# Side-chain replacements in a minibinder against an NlpE-like protein

The target was an NlpE-like protein from Breznakibacter xylanolyticus.

Target sequence: MFLGITMMLAFFPVSLSSQQDELTARCAGCFMSPYITTGQAMKAFLTGDEVAEFHTSLYAGNIYRIAACSQEAGNIIFSVYDKNRRLLFDSKKTVNAEYWDFKVEGSLECIIEARLNEQKLHSGVVLVMIGFKSLLN

Starting binder: REVEYEVENGRISFYIERDEDDGELYLVAVAEYNDDGGDPDDPDYRLDTQPPIEQAEEALDNLRDIYGLDENDDALDELLR

Predicted complex (target, then binder):
């Protein structure tokens, strides 16, 4: 089917584009105190039905915030799966919220997928950022 | 008040909580899962997601779809009142 298009995403530093700088700054605004970014981020240019995939681990003792940002809210749909690909969260019906907060007890290896909202745009940049708030404060 | 559902290899529960740090109300959805054959009272992991109450109806509809919950069950709607 469409398994021949697997996008290998690497974490690149933000390029020199001023539009890229604005996206990063706006997305970082999702992590105002008491949240702190983990430094984990994924940036990708997507077209059509392409899916960007990012693996991370969440640990007890924190509330994690996962933000999926683009030029406008609602441009990106993101999903969170466990390691067995059981769906844990999907932003499709939550009015295109740019972030969602998760608290874990135990350890959770998860997969974050981001894709364009095809009803709004055909191509665009997505930036996924992760941050946390410590429950030990 | 808490509403609880058994699902395949897990348990989903919902309640309303006020966050002591910001004073806002949240709908808390708790997913607790095991690998096949695990004990539902001793889950492998627990995941909470906490939409603010003003977004709770849309979040609830989404969570029903994600966890395969019965859309005709009014217990969750009553929780939001």
């Amino acid at each position: 089917m469409f398994l021949g298009i697997t996008m290998m995403l690497a974490f690149f530093p933000v390029s020199l584009s001023s539009q890229q700088d604005e996206l990063t700054a706006r997305c970082a605004g999702c992590f105002m105190s008491p949240y702190i970014t983990t430094g984990q981020a994924m940036k990708a240019f997507l077209t059509g039905d392409e899916v960007a995939e990012f693996h991370t681990s969440l640990y007890a003792g924190n509330i994690y915030r996962i933000a999926a940002c683009s030029q406008e809210a609602g441009n990106i749909i993101f999903s969170v799966y466990d390691k067995n690909r059981r769906l844990l969260f999907d932003s499709k019906k939550t009015v295109n919220a740019e972030y969602w907060d998760f608290k874990v007890e135990g350890s959770l290896e998860c997969i974050i997928e981001a894709r364009l909202n095809e009803q709004k745009l055909h191509s665009g940049v997505v930036l996924v950022m992760i941050g946390f708030k410590s429950l030990l404060n | 008040r808490e509403v609880e559902y058994e699902v395949e290899n897990g348990r989903i529960s919902f309640y309303i909580e006020r966050d002591e740090d910001d004073g806002e109300l949240y709908l808390v959805a708790v997913a607790e899962y095991n690998d096949d054959g695990g004990d539902p009272d001793d889950p492998d992991y627990r995941l909470d997601t906490q939409p603010p109450i003003e977004q709770a109806e849309e979040a609830l509809d989404n969570l029903r779809d994600i966890y395969g919950l019965d859309e005709n069950d009014d217990a969750l709607d009553e929780l939001l009142r």

All structures and changes in binding described here were computed, not measured.

## Round 1

Asp35Tyr was predicted to be advantageous and became the incumbent. In this binder loop, aspartate had only grazed target Asn84. Tyrosine lay against target Asp82 and Lys83, hydrogen-bonded to the backbone at Ser107 and Glu109, and bonded through its own backbone to Asn84. Its longer reach and neutrality beside an acidic residue probably outweighed the accompanying loss of binder Thr49's hydrogen bonds.

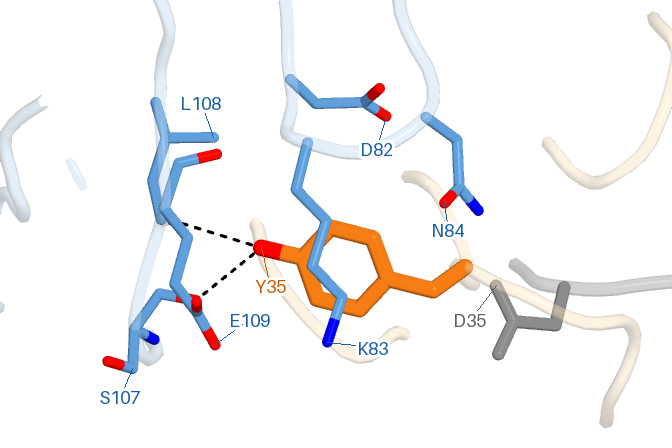
Asp35Tyr near target Asp82, Lys83, Ser107 and Glu109, with the old side chain gray, the new one orange and target residues blue. In every panel, a dashed line is a polar contact in that particular model; the text goes by what most predictions agree on, which may be fewer bonds.

## Round 2

Tyr33Phe/Tyr35His/Tyr67Leu was predicted to be severely damaging, leaving no reliable binding arrangement. Binder Tyr33 had rested on target Arg86 and Leu88, Tyr35 had made its newly gained contacts, and Tyr67 had brushed Leu87 and Leu88. Each replacement removed a phenolic hydroxyl, but their effects could not be separated.

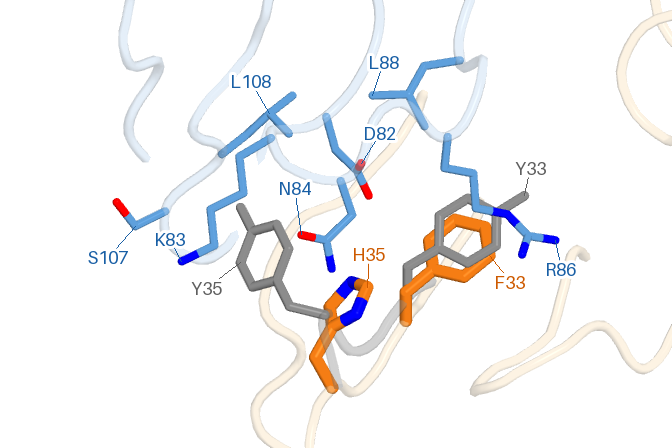
Tyr35His and Tyr33Phe laid onto the earlier pose, near target Asp82, Arg86 and Leu88.

## Round 3

Asp44Tyr/Thr49Phe/Asp61Ile was computed to be highly unfavorable, and the binder's placement became uncertain. Binder Thr49 had fitted against target Trp100 and Phe102, where a phenyl ring may have been too bulky. The variant also gave up Asp61's salt bridge to target Lys93 and enlarged position 44, on the fringe of the interface.

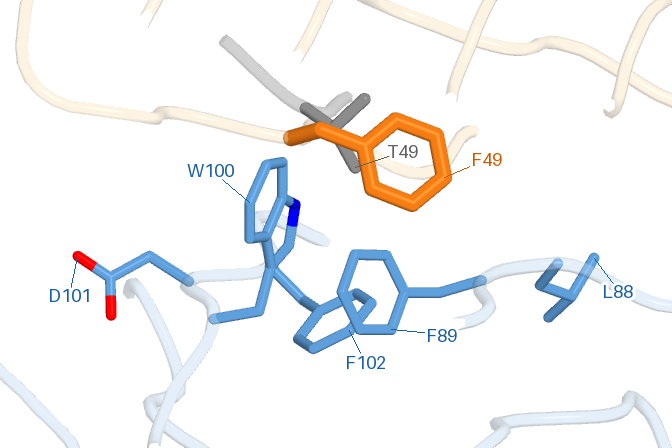
Thr49Phe beside target Trp100, Asp101 and Phe102.

## Round 4

Arg46Tyr was predicted to be tolerated, without improving on the incumbent. Both residues, on the binder's fourth strand, leaned against target Glu105 and hydrogen-bonded to it backbone to backbone. Such strand pairing needs no particular side chain, which probably explained the indifference.

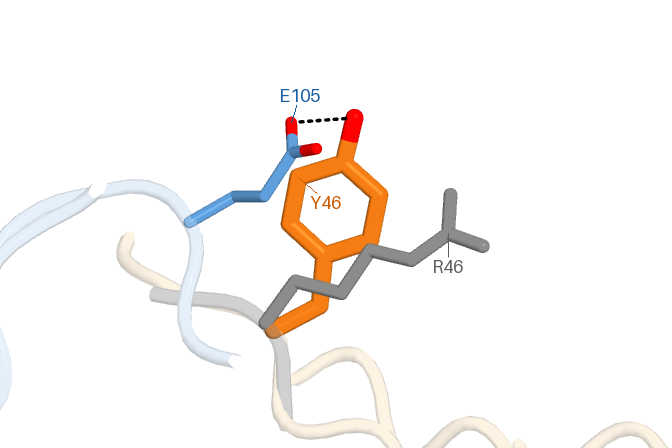
Arg46Tyr beside target Glu105.

## Round 5

With Tyr33Phe/Arg46Met/Thr49Ile/Tyr67Lys, predicted affinity was much lower, and no dependable complex emerged. Binder position 46 had just accepted another side chain, so suspicion fell more on the rest. Position 33 lost its hydroxyl beside target Arg86, position 49 grew greasier and larger beside Trp100, and position 67 placed a charge near Leu87 and Leu88.

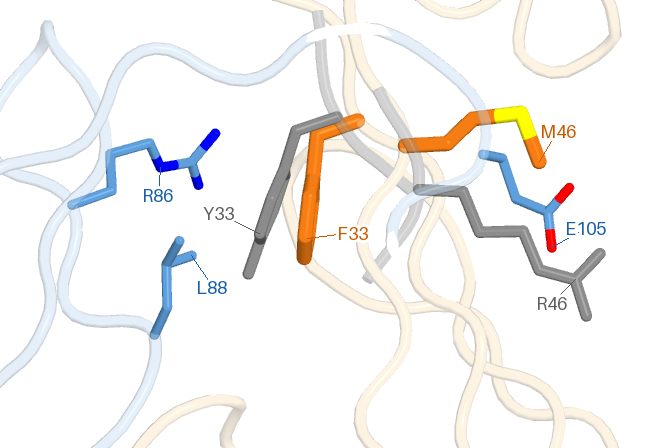
Arg46Met and Tyr33Phe with target Glu105, Arg86 and Leu88.

## Round 6

Val7Ile/Asp36Asn/Tyr45Gly/Leu47Ile was predicted to destabilize the complex greatly, with no trustworthy docking. Binder Tyr45 had hydrogen-bonded to target Asp82 and covered Leu88 and Leu108, while Leu47 had met Leu88 and Phe102. Glycine supplies no such surface and tends to weaken strands. Val7 had no steady contact and Asp36 only skimmed target Asn84, but neither could be cleared of blame.

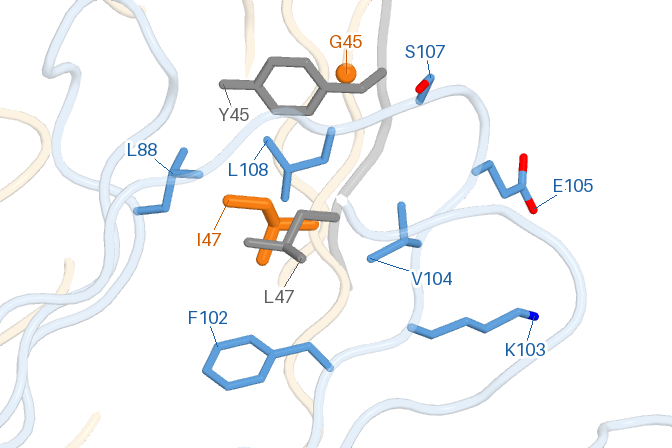
Leu47Ile and Tyr45Gly laid onto the earlier pose, near target Leu88, Phe102 and Leu108.

## Round 7

Thr49Val/Glu58Gln/Asn62Asp was predicted to be very damaging and left the binding mode unresolved. Valine kept the shape of binder Thr49 beside target Trp100 but lacked its hydroxyl. In the binder's first helix, Asn62 had hydrogen-bonded to the backbone of target Asp90, and aspartate cannot act as an equivalent donor. Glu58, in marginal contact with target Lys93, also lost its charge.

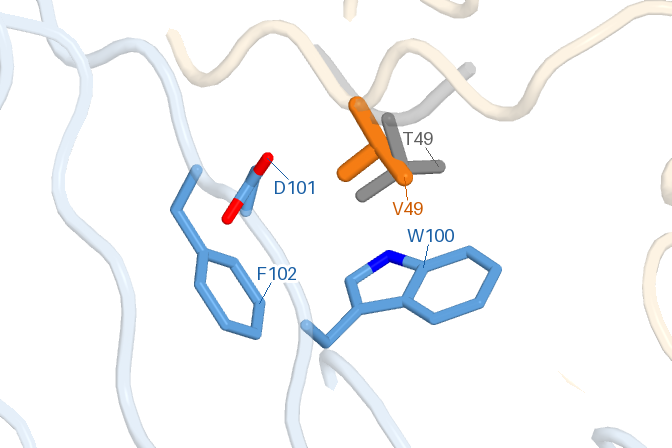
Thr49Val beside target Trp100, Asp101 and Phe102.

## Round 8

Glu8Gln/Phe14Val/Leu47Met/Asp48Thr was computed to be favorable, and all four replacements entered the incumbent. Binder Met47 occupied leucine's place against target Leu88 and Phe102, Thr48 preserved the backbone pairing with Lys103, and Gln8 kept a backbone bond to Arg86. Position 14 stayed off the interface. Binder Arg46 gained a salt bridge to target Glu105, while Ile66 lost contact with Asp90. Threonine's preference for strands may have helped, but the contacts did not clearly explain the gain.

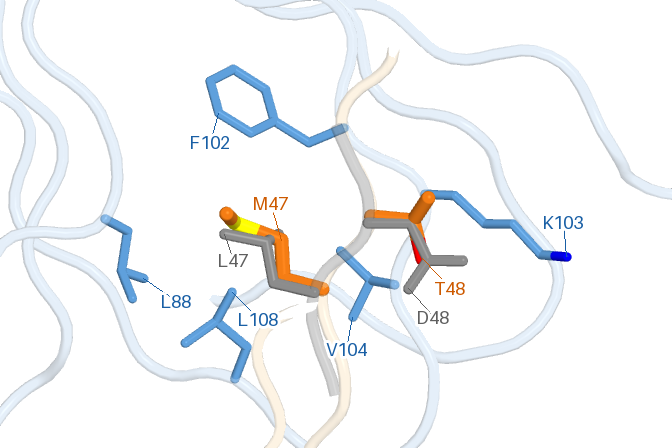
Leu47Met and Asp48Thr with target Leu88, Phe102 and Lys103.

## Round 9

Predicted affinity fell steeply with Arg1Asn/Tyr35Asp/Met47Leu/Ile66Leu, for which no convincing complex was modelled. The variant undid the favorable tyrosine at binder position 35 and reshaped Ile66, which had nestled against target Leu87, Leu88 and Phe89. These seemed likelier causes than the other replacements, since Arg1 made no lasting contact and Leu47 had served in earlier incumbents.

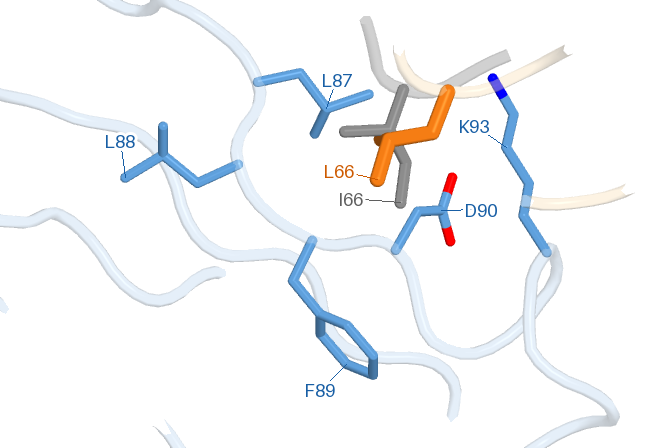
Ile66Leu beside target Leu87, Leu88 and Phe89.

## Round 10

Gln8Asp/Arg46Glu/Met47Leu left predicted affinity essentially unchanged, so the incumbent stayed. Binder Glu46 forfeited the salt bridge to target Glu105 yet retained the backbone pairing. Leu47 met target Leu88 and Phe102 as methionine had, and Asp8 kept the backbone bond to Arg86. Tolerance of this charge reversal suggested that the salt bridge contributed little.

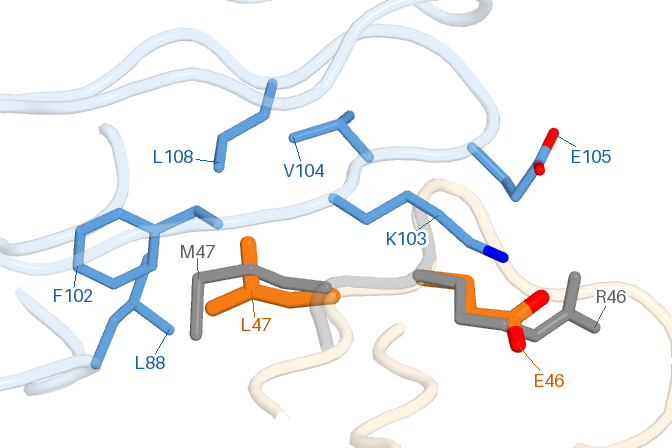
Met47Leu and Arg46Glu with target Leu88, Phe102 and Glu105.

## Round 11

Asp36Asn alone was predicted to destabilize the complex severely, leaving the binder without a well-defined position. Its faint contact with target Asn84 did not explain this. The aspartate may have shaped the binder loop carrying Tyr35. The same replacement could also have accounted for round 6, weakening any conclusion about Tyr45 there.

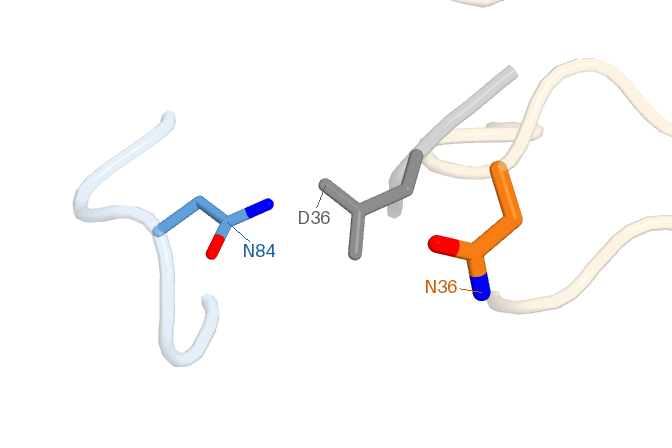
Asp36Asn laid onto the earlier pose, near target Asn84.

## Round 12

Arg81Gln was computed to be neutral and was not retained. Neither side chain at the binder's C terminus engaged the target consistently, so the lost charge apparently mattered little.

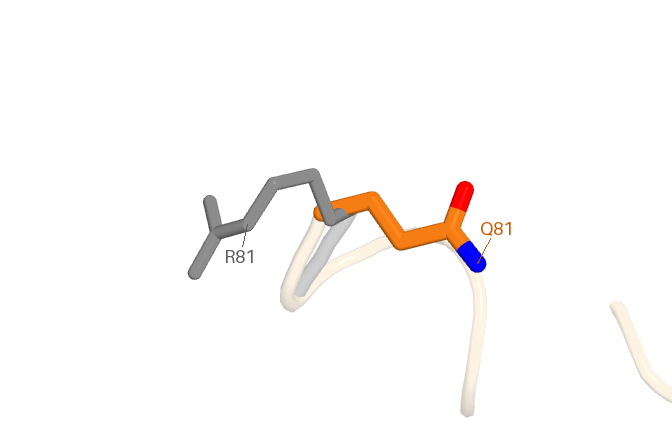
Arg81Gln, with no target residue close enough to be drawn.

## Round 13

Tyr33Met/Glu58Ala/Asp65Gln/Ile66Asp was computed to be strongly unfavorable and yielded no credible arrangement. Binder position 66 now offered a carboxylate to hydrophobic target Leu87, Leu88 and Phe89, a plausible source of the penalty. The variant also removed Tyr33's ring from target Arg86 and Leu88, and neutralized two acids near Lys93, including the salt-bridging Asp65.

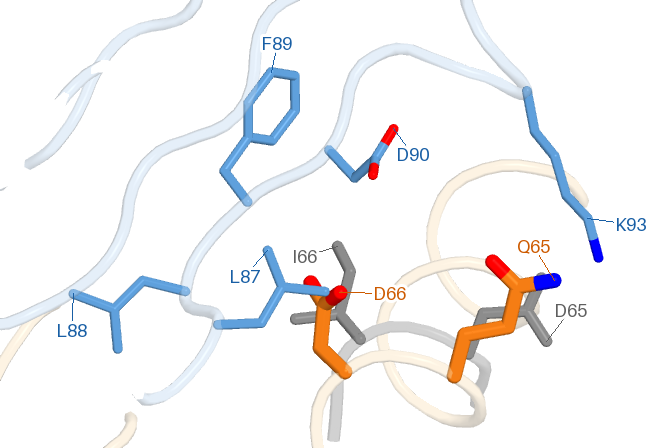
Ile66Asp and Asp65Gln laid onto the earlier pose, near target Leu87, Leu88, Phe89 and Lys93.

## Round 14

Gln8Glu/Pro51Tyr/Asp65Glu was predicted to stabilize the complex greatly and became the incumbent. Binder Pro51 had touched only target Trp100, whereas tyrosine spread across Phe89, Thr94 and Trp100. The longer Glu65 formed salt bridges with target Lys92 as well as Lys93. Binder Thr49 regained hydrogen bonds to target Trp100 and the Asp101 backbone, and Tyr67 settled against Leu88, while Glu8 only grazed Arg86. Broader aromatic burial and better charge pairing were both plausible contributors, though neither was tested alone.

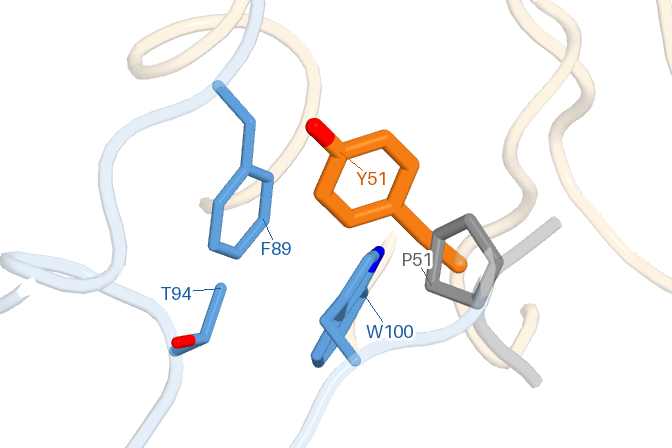
Pro51Tyr beside target Phe89, Thr94 and Trp100.

## Round 15

Tyr35Asp/Asn62Glu/Ile66Leu/Tyr67Leu was predicted to be heavily damaging, with no reliable placement on the target. Binder position 35 again lost its ring, and Ile66 was again reshaped. The side chains of Asn62 and Tyr67, which had hydrogen-bonded to the target backbone at Asp90 and Leu88 respectively, were also removed. Any of these changes could have contributed.

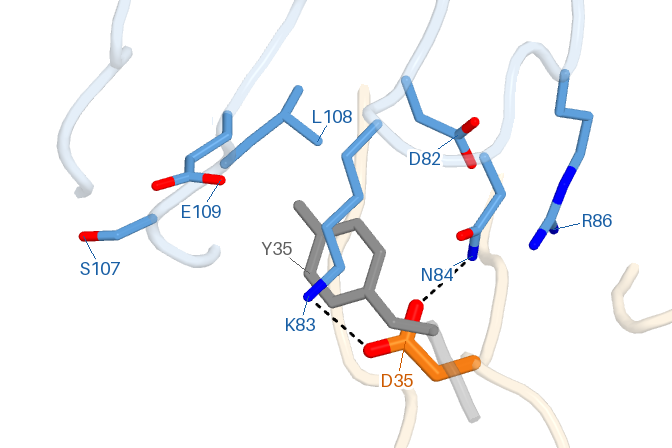
Tyr35Asp among target Asp82, Lys83, Asn84, Ser107 and Glu109.

## Round 16

For Asp44Asn/Glu58Lys/Glu65Asp, predicted affinity was far lower and the docking was indeterminate. Binder Lys58 brought a positive charge near target Lys93, and shortening Glu65 probably sacrificed its reach to Lys92, although earlier incumbents had managed with aspartate. Asp44 had paired with target Ser107 through backbone atoms, so that contact offered no obvious reason for asparagine to hurt.

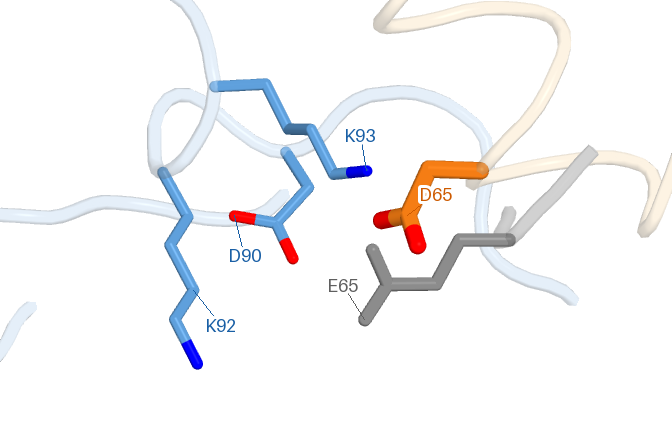
Glu65Asp near target Asp90, Lys92 and Lys93.

## Round 17

Asn34Glu/Tyr35Trp/Asp44Asn/Glu58Gln was computed to be very unfavorable. A complex was still modelled, but binder positions 35 and 44 lost their hold on the target, and position 34 remained unengaged. Binder Tyr33 left target Leu88 and Thr49 lost its hydrogen bonds, while Gln58 came to rest on Lys93 and Thr94. Tryptophan, larger and lacking a hydroxyl, may not have fitted tyrosine's site, but it was not tested alone.

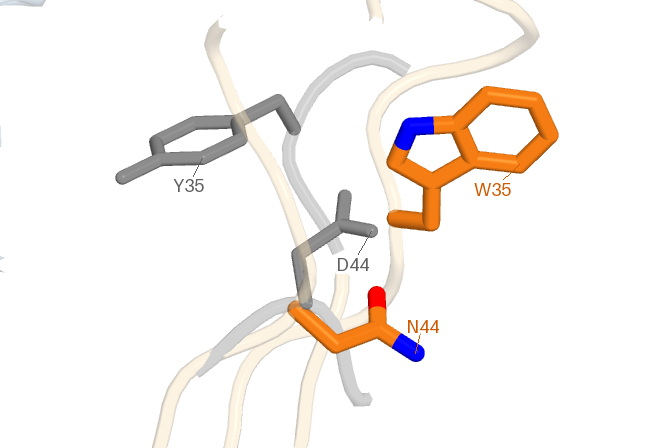
Tyr35Trp and Asp44Asn, with the old binder laid onto the new pose and no target residue close enough to be drawn.

## What the predictions favor

The best design was the incumbent from round 14, with a confidently modelled interface and much higher predicted affinity than the start. It carried Phe14Val/Asp35Tyr/Leu47Met/Asp48Thr/Pro51Tyr/Asp65Glu, position 8 having returned to glutamate.

Final binder: REVEYEVENGRISVYIERDEDDGELYLVAVAEYNYDGGDPDDPDYRMTTQYPIEQAEEALDNLREIYGLDENDDALDELLR

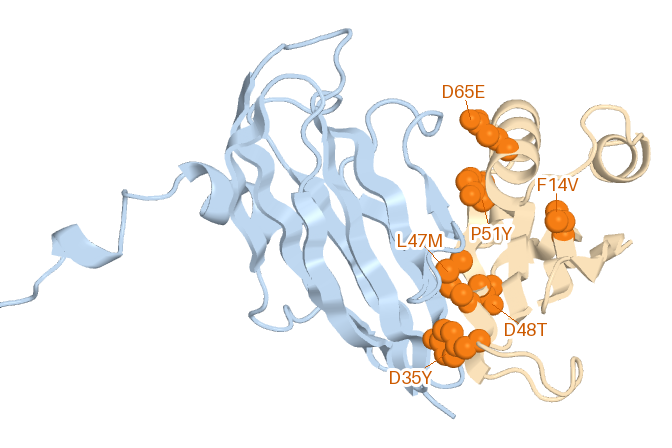
The final complex, with the target pale blue, the binder pale orange and side chains that differ from the start as orange spheres.

The predictions favored a binder strand pairing through positions 44, 46 and 48 with target Ser107, Glu105 and Lys103. The side chain at binder position 46 could vary widely. Hydrophobic cover for the target surface around Leu88, Phe89 and Phe102 came from binder Tyr33, Tyr45, Ile66, Tyr67 and methionine or leucine at 47.

Tyrosine at binder position 35, joining ring contact to hydrogen bonding, was the only individually demonstrated gain. The best model also combined an aromatic residue at 51 against target Trp100, a long acidic side chain at 65 for Lys92 and Lys93, and small hydrogen-bonding residues at 49 and 62.

The clearest thing to avoid was Asp36Asn, despite that binder residue's slight contact. With less certainty, because the replacements came in groups, the predictions argued against removing the binder's interface tyrosines, making position 49 hydrophobic, altering Ile66 or Asp44, and stripping acidic side chains from the helix facing target Lys93.